# A nanobody against an ArsR family transcriptional regulator

## The target surface

The binder covers a largely helical patch on an ArsR family transcriptional regulator from Actinomycetota. Leucine and isoleucine side chains lie among charged residues there, and one helix runs out into a glycine-containing loop. Nothing here has been tested at the bench: the structures and all effects on binding are a model's predictions.

Target sequence: MAVTRLRDKFPVPPIEQVDLATVLRTVGEPIRLEIVRLLADGQARPCGEINEALGLPASTGSYHMKLLREAGLTRVRPEGTERRISLRREELEQRFPGLVDVLVRDRDS

Starting nanobody: QLQLVESGGGLVQAGGSMRLSCAASRNIGNYATGWHRQAPGKQRELVAKIPRFGTDYADSVKGRFTISRDNTKNTVYLQMNSLKVEDTAVYYCAAEAAFATEPYWGQGTQVTVSS

The two are predicted to dock like this:
């Protein structure tokens, strides 16, 4: 955990350590792709709202959100007992220009 | 602006079947879509919802109604079997973008179940 702090319960890799193959494997799963698409506006959303929007059981949603965070695609901001999740959109654009736009465009097919 | 148009309503005898269709004016893959109904003198209630993954049904229709979606036709269906007189209502198609505060609604289609 290159940037883990003592109170950081939800570490993310530095963006320069995020590799494309891992990103593509991670978003290749339909549930995780849809979570990324929901978060494409960059707003932080409560985990429960993401689950409700997609029709996911809480355990299923938590599992997939963990995998997205570990792959470096999302970050978590804890607020008391609530977790808010956002896409690392600006960092992903810097690292992989145009990638997020491709992921959200394919929704119409 | 998303437009929703319901069709398929009408008169049916109790025990019969009917299929409602809701055609959307554009792709609805990023909407939670579904059907609500409003009987005379009652509040509009959820009947069935089909978000991106899974489905959800009101207890009163479980096992009798099936919601489905055809994204290639931008259409949501409600198959209604074993219809009862208490299913009589105006049925409305709804589509709600994630995190939105207001759904889009169709104009409604009347379903009347006679004994």
């Amino acid at each position: 955990m290159a940037v883990t702090r003592l109170r950081d319960k939800f570490p993310v890799p530095p963006i320069e350590q995020v590799d494309l193959a891992t990103v593509l494997r991670t978003v290749g799963e339909p549930i995780r792709l849809e979570i990324v698409r929901l978060l494409a506006d960059g707003q932080a959303r409560p985990c429960g709202e993401i689950n409700e929007a997609l029709g996911l059981p809480a355990s299923t949603g938590s599992y997939h959100m963990k995998l997205l965070r570990e792959a470096g695609l999302t970050r978590v901001r804890p607020e008391g007992t609530e977790r808010r999740i956002s896409l690392r959109r600006e960092e992903l654009e810097q690292r992989f220009p145009g990638l997020v736009d491709v992921l959200v465009r394919d929704r119409d097919s | 602006q998303l437009q929703l148009v319901e069709s398929g309503g009408g008169l049916v005898q109790a025990g019969g079947s009917m299929r409602l269709s809701c055609a959307a004016s554009r792709n609805i893959g990023n909407y939670a879509t579904g059907w609500h109904r409003q009987a005379p003198g009652k509040q509009r209630e959820l009947v069935a919802k089909i978000p991106r993954f899974g489905t959800d049904y009101a207890d009163s229709v479980k096992g009798r109604f099936t919601i489905s979606r055809d994204n290639t036709k931008n259409t949501v269906y409600l198959q209604m079997n074993s219809l009862k007189v208490e299913d009589t209502a105006v049925y409305y198609c709804a589509a709600e973008a994630a995190f939105a505060t207001e759904p889009y609604w169709g104009q409604g289609t009347q379903v009347t179940v006679s004994s």

Residues are numbered sequentially along each chain, without an antibody numbering scheme. The starting nanobody meets the target mainly through two of its variable loops. In CDR2, Pro51, Arg52 and Phe53 gather around target Leu54, while in CDR3, Phe99 rests against target Leu38, Arg45 and Glu49. Each mutant is made from, and compared with, the working design, meaning the best one so far.

## CDR1 and the neighbouring loops

Mutant 1 combines G29R and T33V, both in CDR1, and is expected to be a stronger binder. Gly29 only grazes target Arg107, whereas Arg29 forms a salt bridge with target Asp106, despite lying near the target's positive Arg37. Neither threonine nor valine at position 33 keeps hold of the target. The salt bridge is a plausible source of the gain, though the substitutions are not tested separately. Both enter the working design.

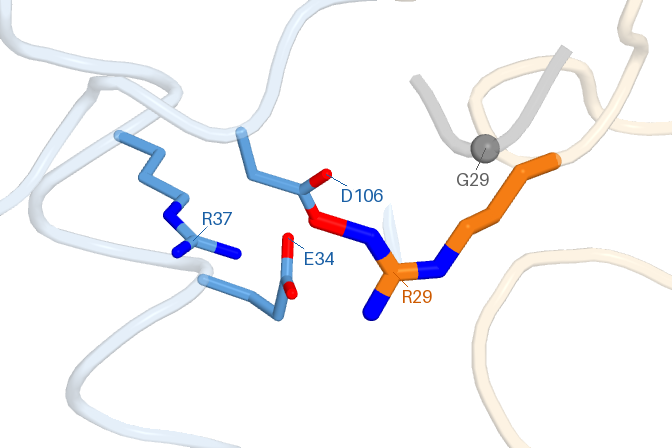
G29R beside target Glu34, Arg37 and Asp106, with the old side chain in gray, the new one in orange and target residues in blue. The close-ups each come from a single predicted structure, whose polar contacts are dashed; the text follows the consensus of the predictions, so the two can differ.

Mutant 2 pairs R52Y in CDR2 with F99Q in CDR3, and predicted affinity is far lower. Arg52 ordinarily lies against target Glu34 and Leu54 and forms a salt bridge with the glutamate. Tyrosine lacks that charge, and glutamine lacks the ring that Phe99 sets against target Leu38, Arg45 and Glu49. The mutant cannot be placed reliably on the target, and either loss could be responsible.

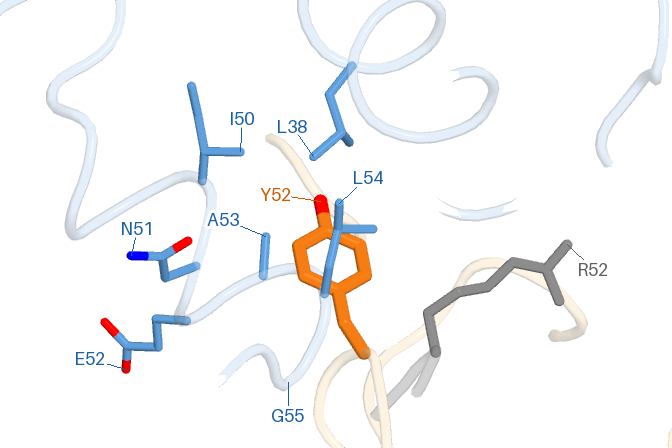
R52Y laid onto the working design's pose, with target Leu38 and Ile50 through Gly55.

Mutant 3 carries N27H in CDR1, which is predicted to be harmless but of no clear benefit. Asn27 brushes target Asp108, and histidine makes an equally faint contact with target Asp106. Such a peripheral side chain probably contributes little either way. The working design keeps Asn27.

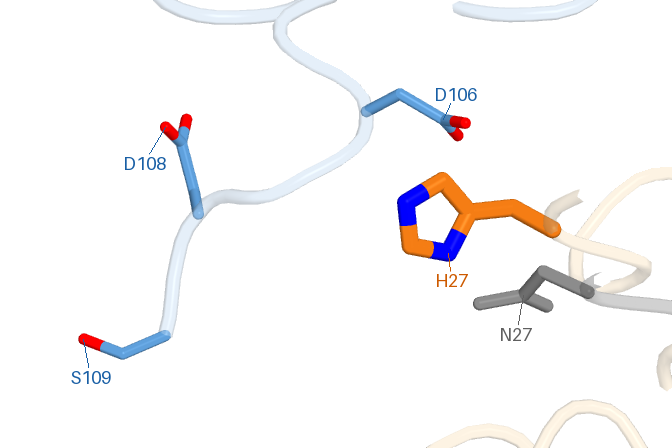
N27H with target Asp106, Asp108 and Ser109.

In mutant 4, with R29K in CDR1 and A98P in CDR3, the modelled interface improves. Lys29 behaves like the arginine, pairing with target Asp106 close to target Arg37. Ala98 only skims target Leu38 and Ala53, but Pro98 settles against Leu38, and its neighbour Phe99 gains contact with Ala53. Proline restricts the backbone and may hold CDR3 in a suitable shape, although its effect cannot be separated from that of the lysine. Both are carried forward.

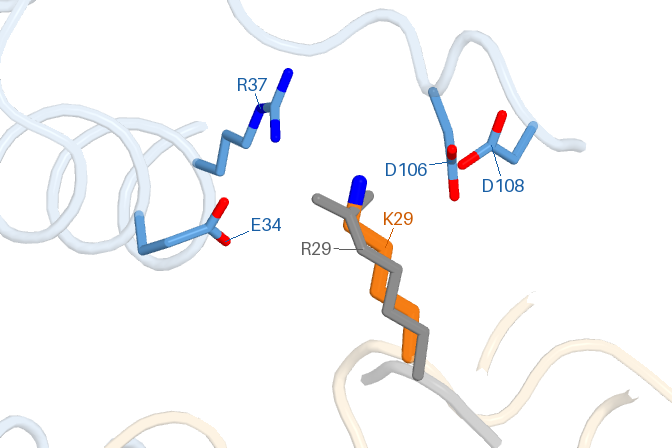
R29K with target Glu34, Arg37, Asp106 and Asp108.

## The phenylalanines of CDR2 and CDR3

Mutant 5, F53R in CDR2, is expected to be a much weaker binder. Phe53 nestles among target Pro30, Ile31, Glu34, Leu54 and Leu56, and its backbone hydrogen-bonds to that of Leu54. With arginine, the nanobody adopts another pose, in which Arg53 forms a salt bridge with target Asp106 and leans on target Asp108. The mostly nonpolar site probably suits a charged group poorly, and the new salt bridge does not compensate.

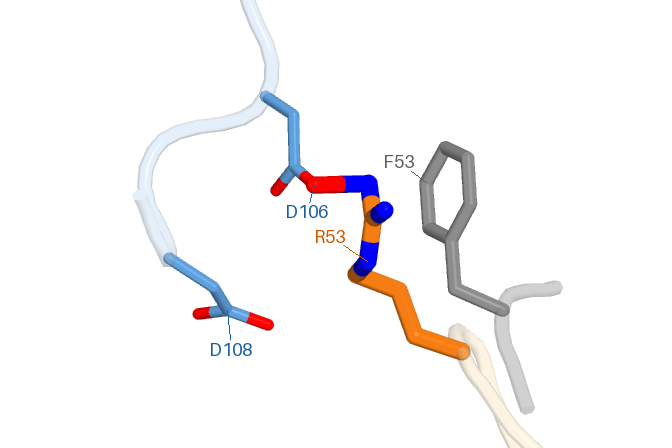
F53R with target Asp106 and Asp108, the earlier binder laid onto the new pose.

Mutant 6 changes adjacent CDR3 residues, P98L and F99Y, a combination predicted to be very harmful. In the working design both positions touch target Leu38, and Phe99 also reaches target Arg45, Glu49 and Ala53. No dependable pose emerges for the mutant. Leucine may loosen the loop, or the tyrosine hydroxyl may fit badly; this pair alone cannot tell us which.

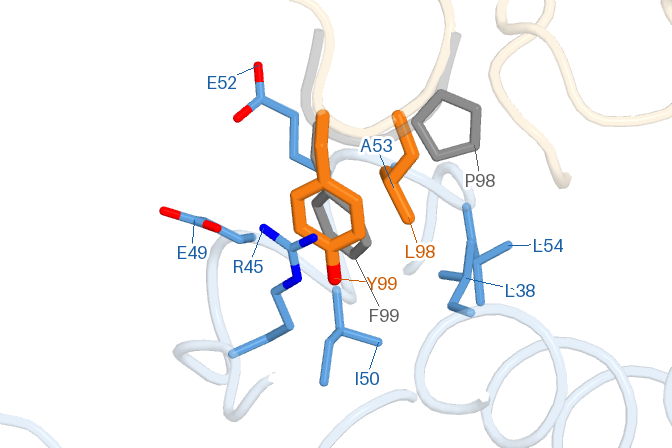
P98L and F99Y laid onto the working design's pose, near target Leu38, Arg45, Glu49 and Ala53.

Mutant 7 has F99M alone, which is expected to reduce affinity sharply. Methionine is hydrophobic, yet the model finds no convincing placement to replace the phenylalanine's contacts with target Leu38, Arg45, Glu49 and Ala53. This suggests that the site needs a flat, rigid ring as well as nonpolar character.

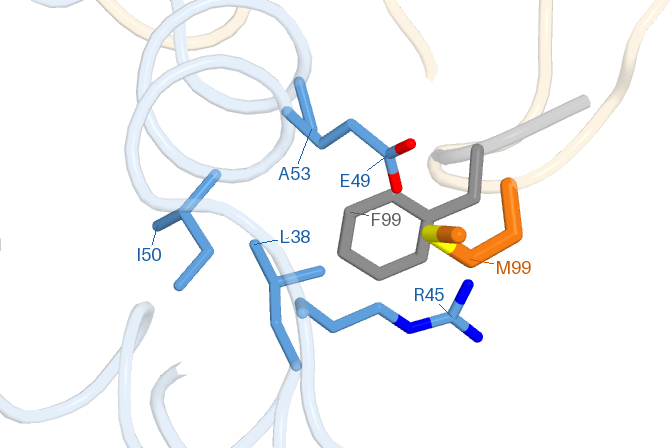
F99M laid onto the working design's pose, with target Leu38, Arg45, Glu49, Ile50 and Ala53.

With F99N, mutant 8 has far lower predicted affinity, and its position on the target is uncertain. Asparagine is short and polar, so it probably cannot cover target Leu38 or the carbon-rich stems of target Arg45 and Glu49 as a phenyl ring can.

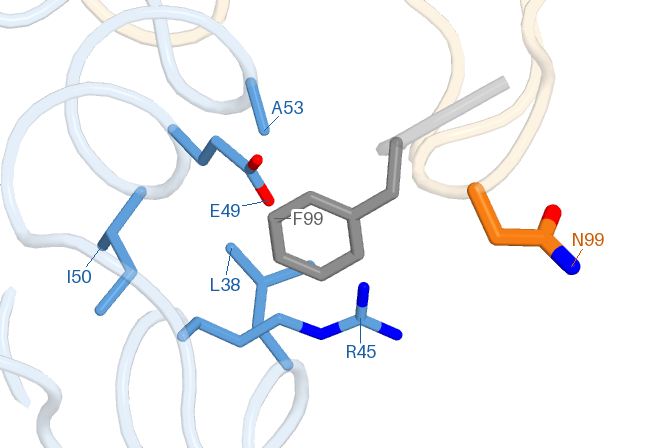
F99N overlaid on the working design's pose, among target Leu38, Arg45, Glu49, Ile50 and Ala53.

Mutant 9 joins N27F in CDR1 to F53R in CDR2 and is expected to be a weaker binder. The pose shifts: Arg53 leaves the phenylalanine's nonpolar site and merely grazes target Arg107. Phe27 has no lasting contact, where Asn27 brushes target Asp108 and Ser109. The setback is smaller than with F53R alone, a difference the contacts do not explain.

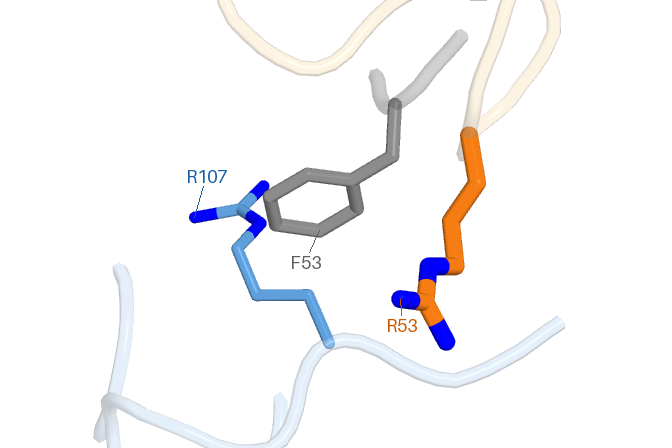
F53R with target Arg107, the earlier binder laid onto the new pose.

Mutant 10 carries F99Y by itself, and the modelled interface deteriorates severely. Adding just a hydroxyl to the ring that lies on target Leu38, Arg45, Glu49 and Ala53 leaves no reliable pose. The site may lack room for that group, or a hydrogen-bond partner for it. F99Y is thus enough to account for mutant 6, and the effect of P98L remains unknown.

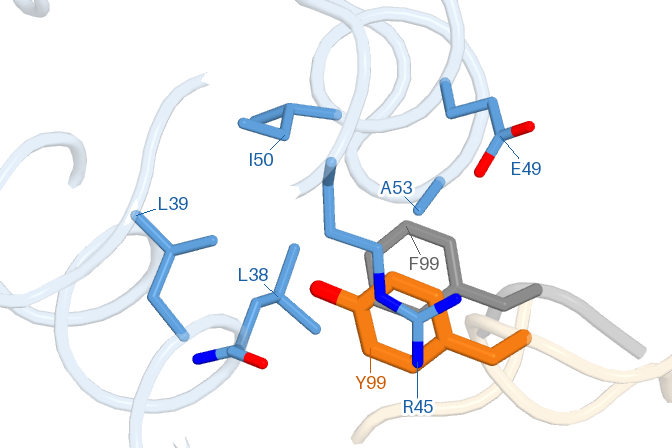
F99Y laid onto the working design's pose, near target Leu38, Leu39, Arg45 and Glu49.

For mutant 11, N27L with F53Q, predicted affinity is lower. The nanobody sits differently, with Gln53 touching and hydrogen-bonding to target Ser109, away from the phenylalanine's site. Position 27 trades faint contacts at the target's tail for faint ones with target Leu38, Arg45 and Ala53. As with arginine, a polar residue at position 53 seems a poor anchor, though Leu27 may share in the effect.

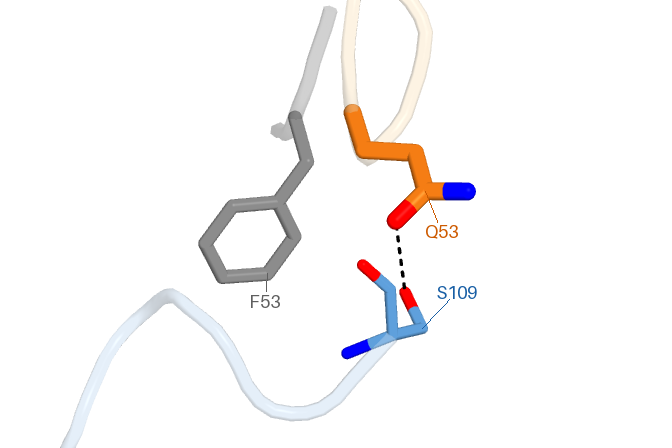
F53Q with target Ser109, the earlier binder laid onto the new pose.

Mutant 12 combines K29M in CDR1 with F99Q in CDR3 and is expected to be a far weaker binder. Methionine cannot form the lysine's salt bridge with target Asp106, glutamine removes the ring from target Leu38, and the model settles on no trustworthy arrangement. The single substitutions at position 99 make F99Q the likelier cause, without clearing K29M. Mutant 4 remains the working design.

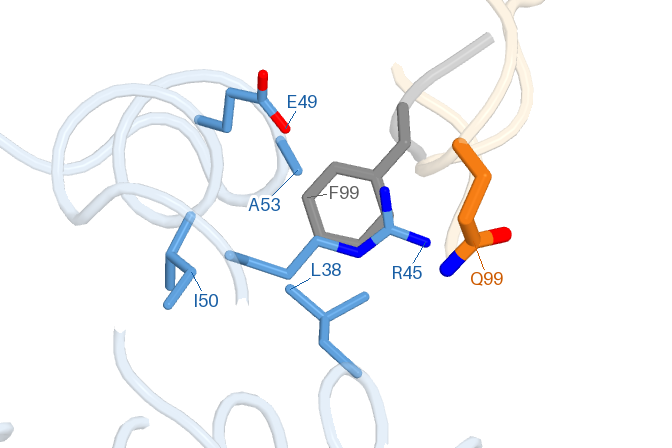
F99Q laid onto the working design's pose, with target Leu38, Arg45, Glu49, Ile50 and Ala53.

## CDR2 around the target's Glu34 and Leu54

Mutant 13 carries K29R in CDR1 and R52A in CDR2, together expected to reduce affinity. Ala52 still touches target Leu54 but loses the arginine's packing and salt bridge with target Glu34. Arg29 pairs with Glu34 in place of the lysine's partner, target Asp106, and stays near target Arg37. A salt bridge from another loop apparently does not replace what Arg52 provides, although neither substitution is isolated.

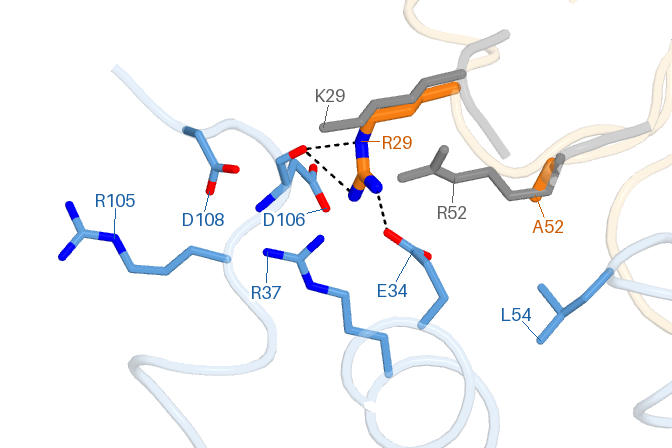
K29R and R52A near target Glu34, Arg37, Leu54 and Asp106.

Mutant 14 introduces P51Y in CDR2, and predicted affinity is higher. In the working design Pro51 rests only on target Gly55, whereas tyrosine covers target Leu54 as well. Glycine leaves the backbone exposed, which may offer a good seat for a broad ring. Meanwhile, binder Lys29 loses both its salt bridge with target Asp106 and its closeness to target Arg37, and Phe99 loses contact with target Ala53. Those contacts therefore appear dispensable. Tyr51 joins the working design.

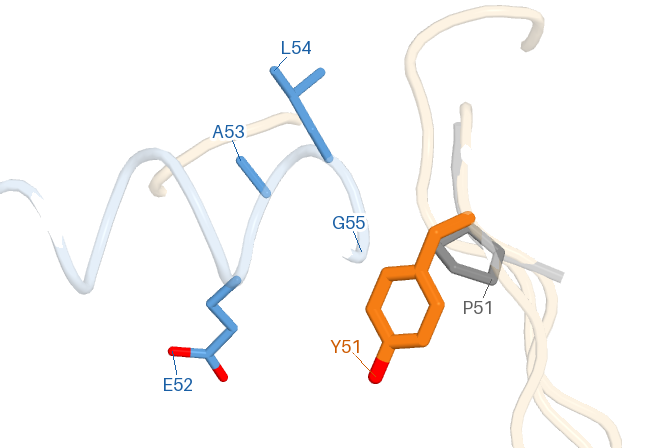
P51Y with target Glu52, Ala53, Leu54 and Gly55.

In mutant 15, F53M is predicted to be harmful. Methionine preserves the backbone hydrogen bond and the contacts with target Ile31, Leu54 and Leu56, but misses target Pro30 and Glu34. Elsewhere, binder Lys29 regains its salt bridge with target Asp106, and binder Arg52 comes near the like charge of target Arg37. A slimmer hydrophobic side chain seems to hold the pose while filling the site less fully.

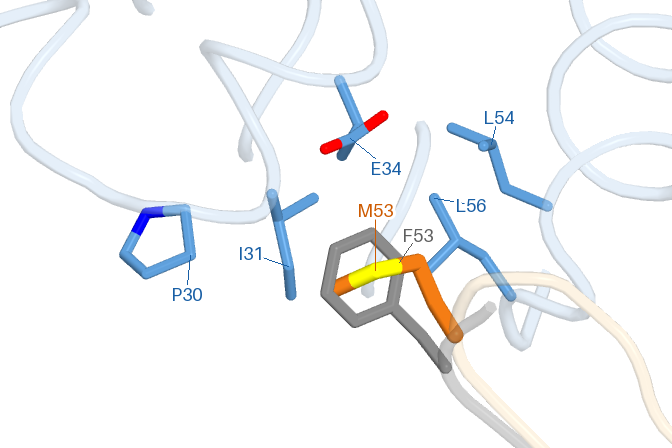
F53M with target Pro30, Ile31, Glu34, Leu54 and Leu56.

Mutant 16, Y51E, is expected to be a much weaker binder. Glutamate keeps contact with target Gly55 but gives up target Leu54. Proline had the same limited reach, so lost packing may be only part of the reason. A negative charge is probably also costly beside a leucine and backbone carbonyls, in a region that includes the target's Glu52.

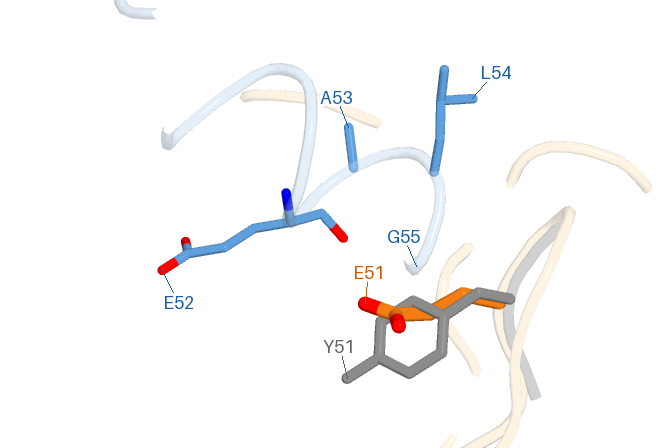
Y51E with target Glu52, Ala53, Leu54 and Gly55.

Mutant 17 pairs R52L with F53R, and the modelled interface deteriorates greatly. Leu52 still lies against target Glu34 and Leu54 but cannot form a salt bridge. Arg53 keeps the backbone hydrogen bond and touches target Leu54 and Leu56, while losing target Pro30, Ile31 and Glu34. Binder Glu96 also approaches the like-charged target Glu52. The blame cannot be divided, but the backbone bond appears insufficient without suitable side chains.

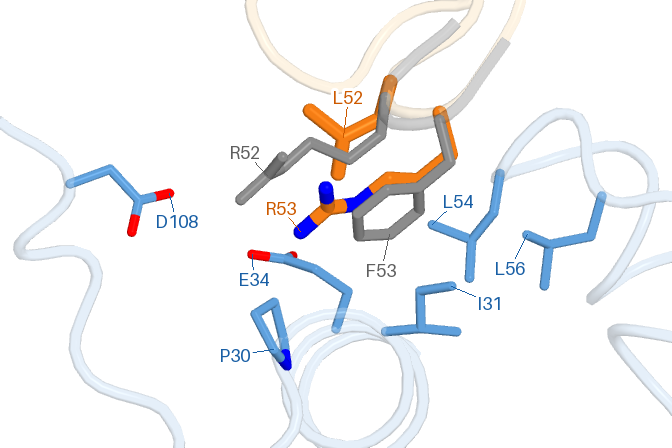
R52L and F53R near target Pro30, Ile31, Glu34, Leu54 and Leu56.

Mutant 18, with N27G in CDR1 and F53D in CDR2, has far lower predicted affinity and no well-defined pose. Asn27 has no stable contact to lose, though glycine could loosen its loop. Aspartate is the more probable cause, since it would put a short, negative side chain in the ring's mostly nonpolar site beside target Glu34. Neither substitution is kept.

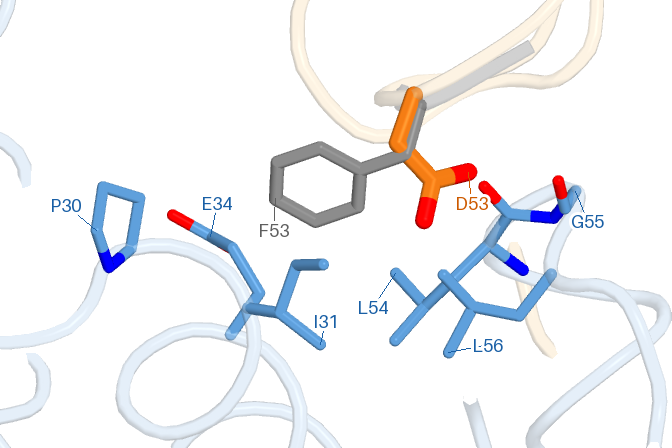
F53D laid onto the working design's pose, near target Pro30, Ile31, Glu34, Leu54 and Leu56.

## The interface as a whole

The best design overall is mutant 14, which differs from the start by G29K, T33V, P51Y and A98P. It is expected to be a much stronger binder than the starting nanobody, although confidence in its modelled interface is only moderate.

Its sequence: QLQLVESGGGLVQAGGSMRLSCAASRNIKNYAVGWHRQAPGKQRELVAKIYRFGTDYADSVKGRFTISRDNTKNTVYLQMNSLKVEDTAVYYCAAEAPFATEPYWGQGTQVTVSS

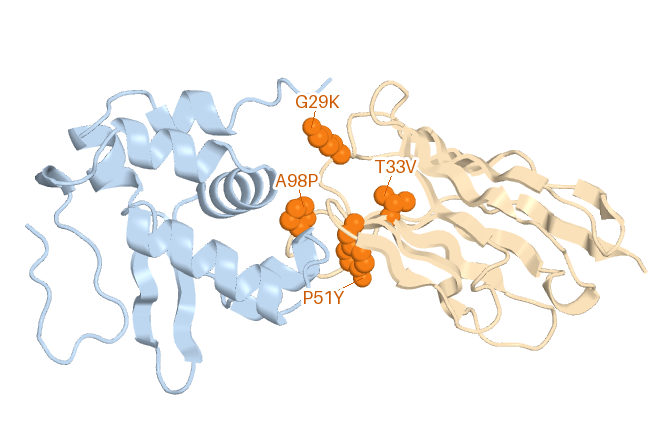
The final complex, with the target in pale blue, the binder in pale orange and the side chains that differ from the start as orange spheres.

The predictions favor a binder that grips this target through CDR2 and CDR3. In CDR2 they prefer tyrosine at position 51 over target Leu54 and Gly55, and phenylalanine at 53 among target Pro30, Ile31, Glu34, Leu54 and Leu56. Arginine at 52, paired with target Glu34, also appears valuable, though it is only ever replaced alongside another residue. In CDR3 they favor phenylalanine at 99 against target Leu38, Arg45 and Glu49, with proline at 98 as a plausible support on Leu38. CDR1 seems secondary: a positive residue at 29 may help, but its salt bridge is absent from the best design.

The changes to avoid, on these predictions, are a negative charge at position 51, loss of the positive charge at 52, and polar or charged residues in place of either phenylalanine. Even conservative replacements, methionine at 53 or 99 and tyrosine at 99, are expected to reduce affinity, so these sites seem to want the ring's shape as well as its nonpolar surface.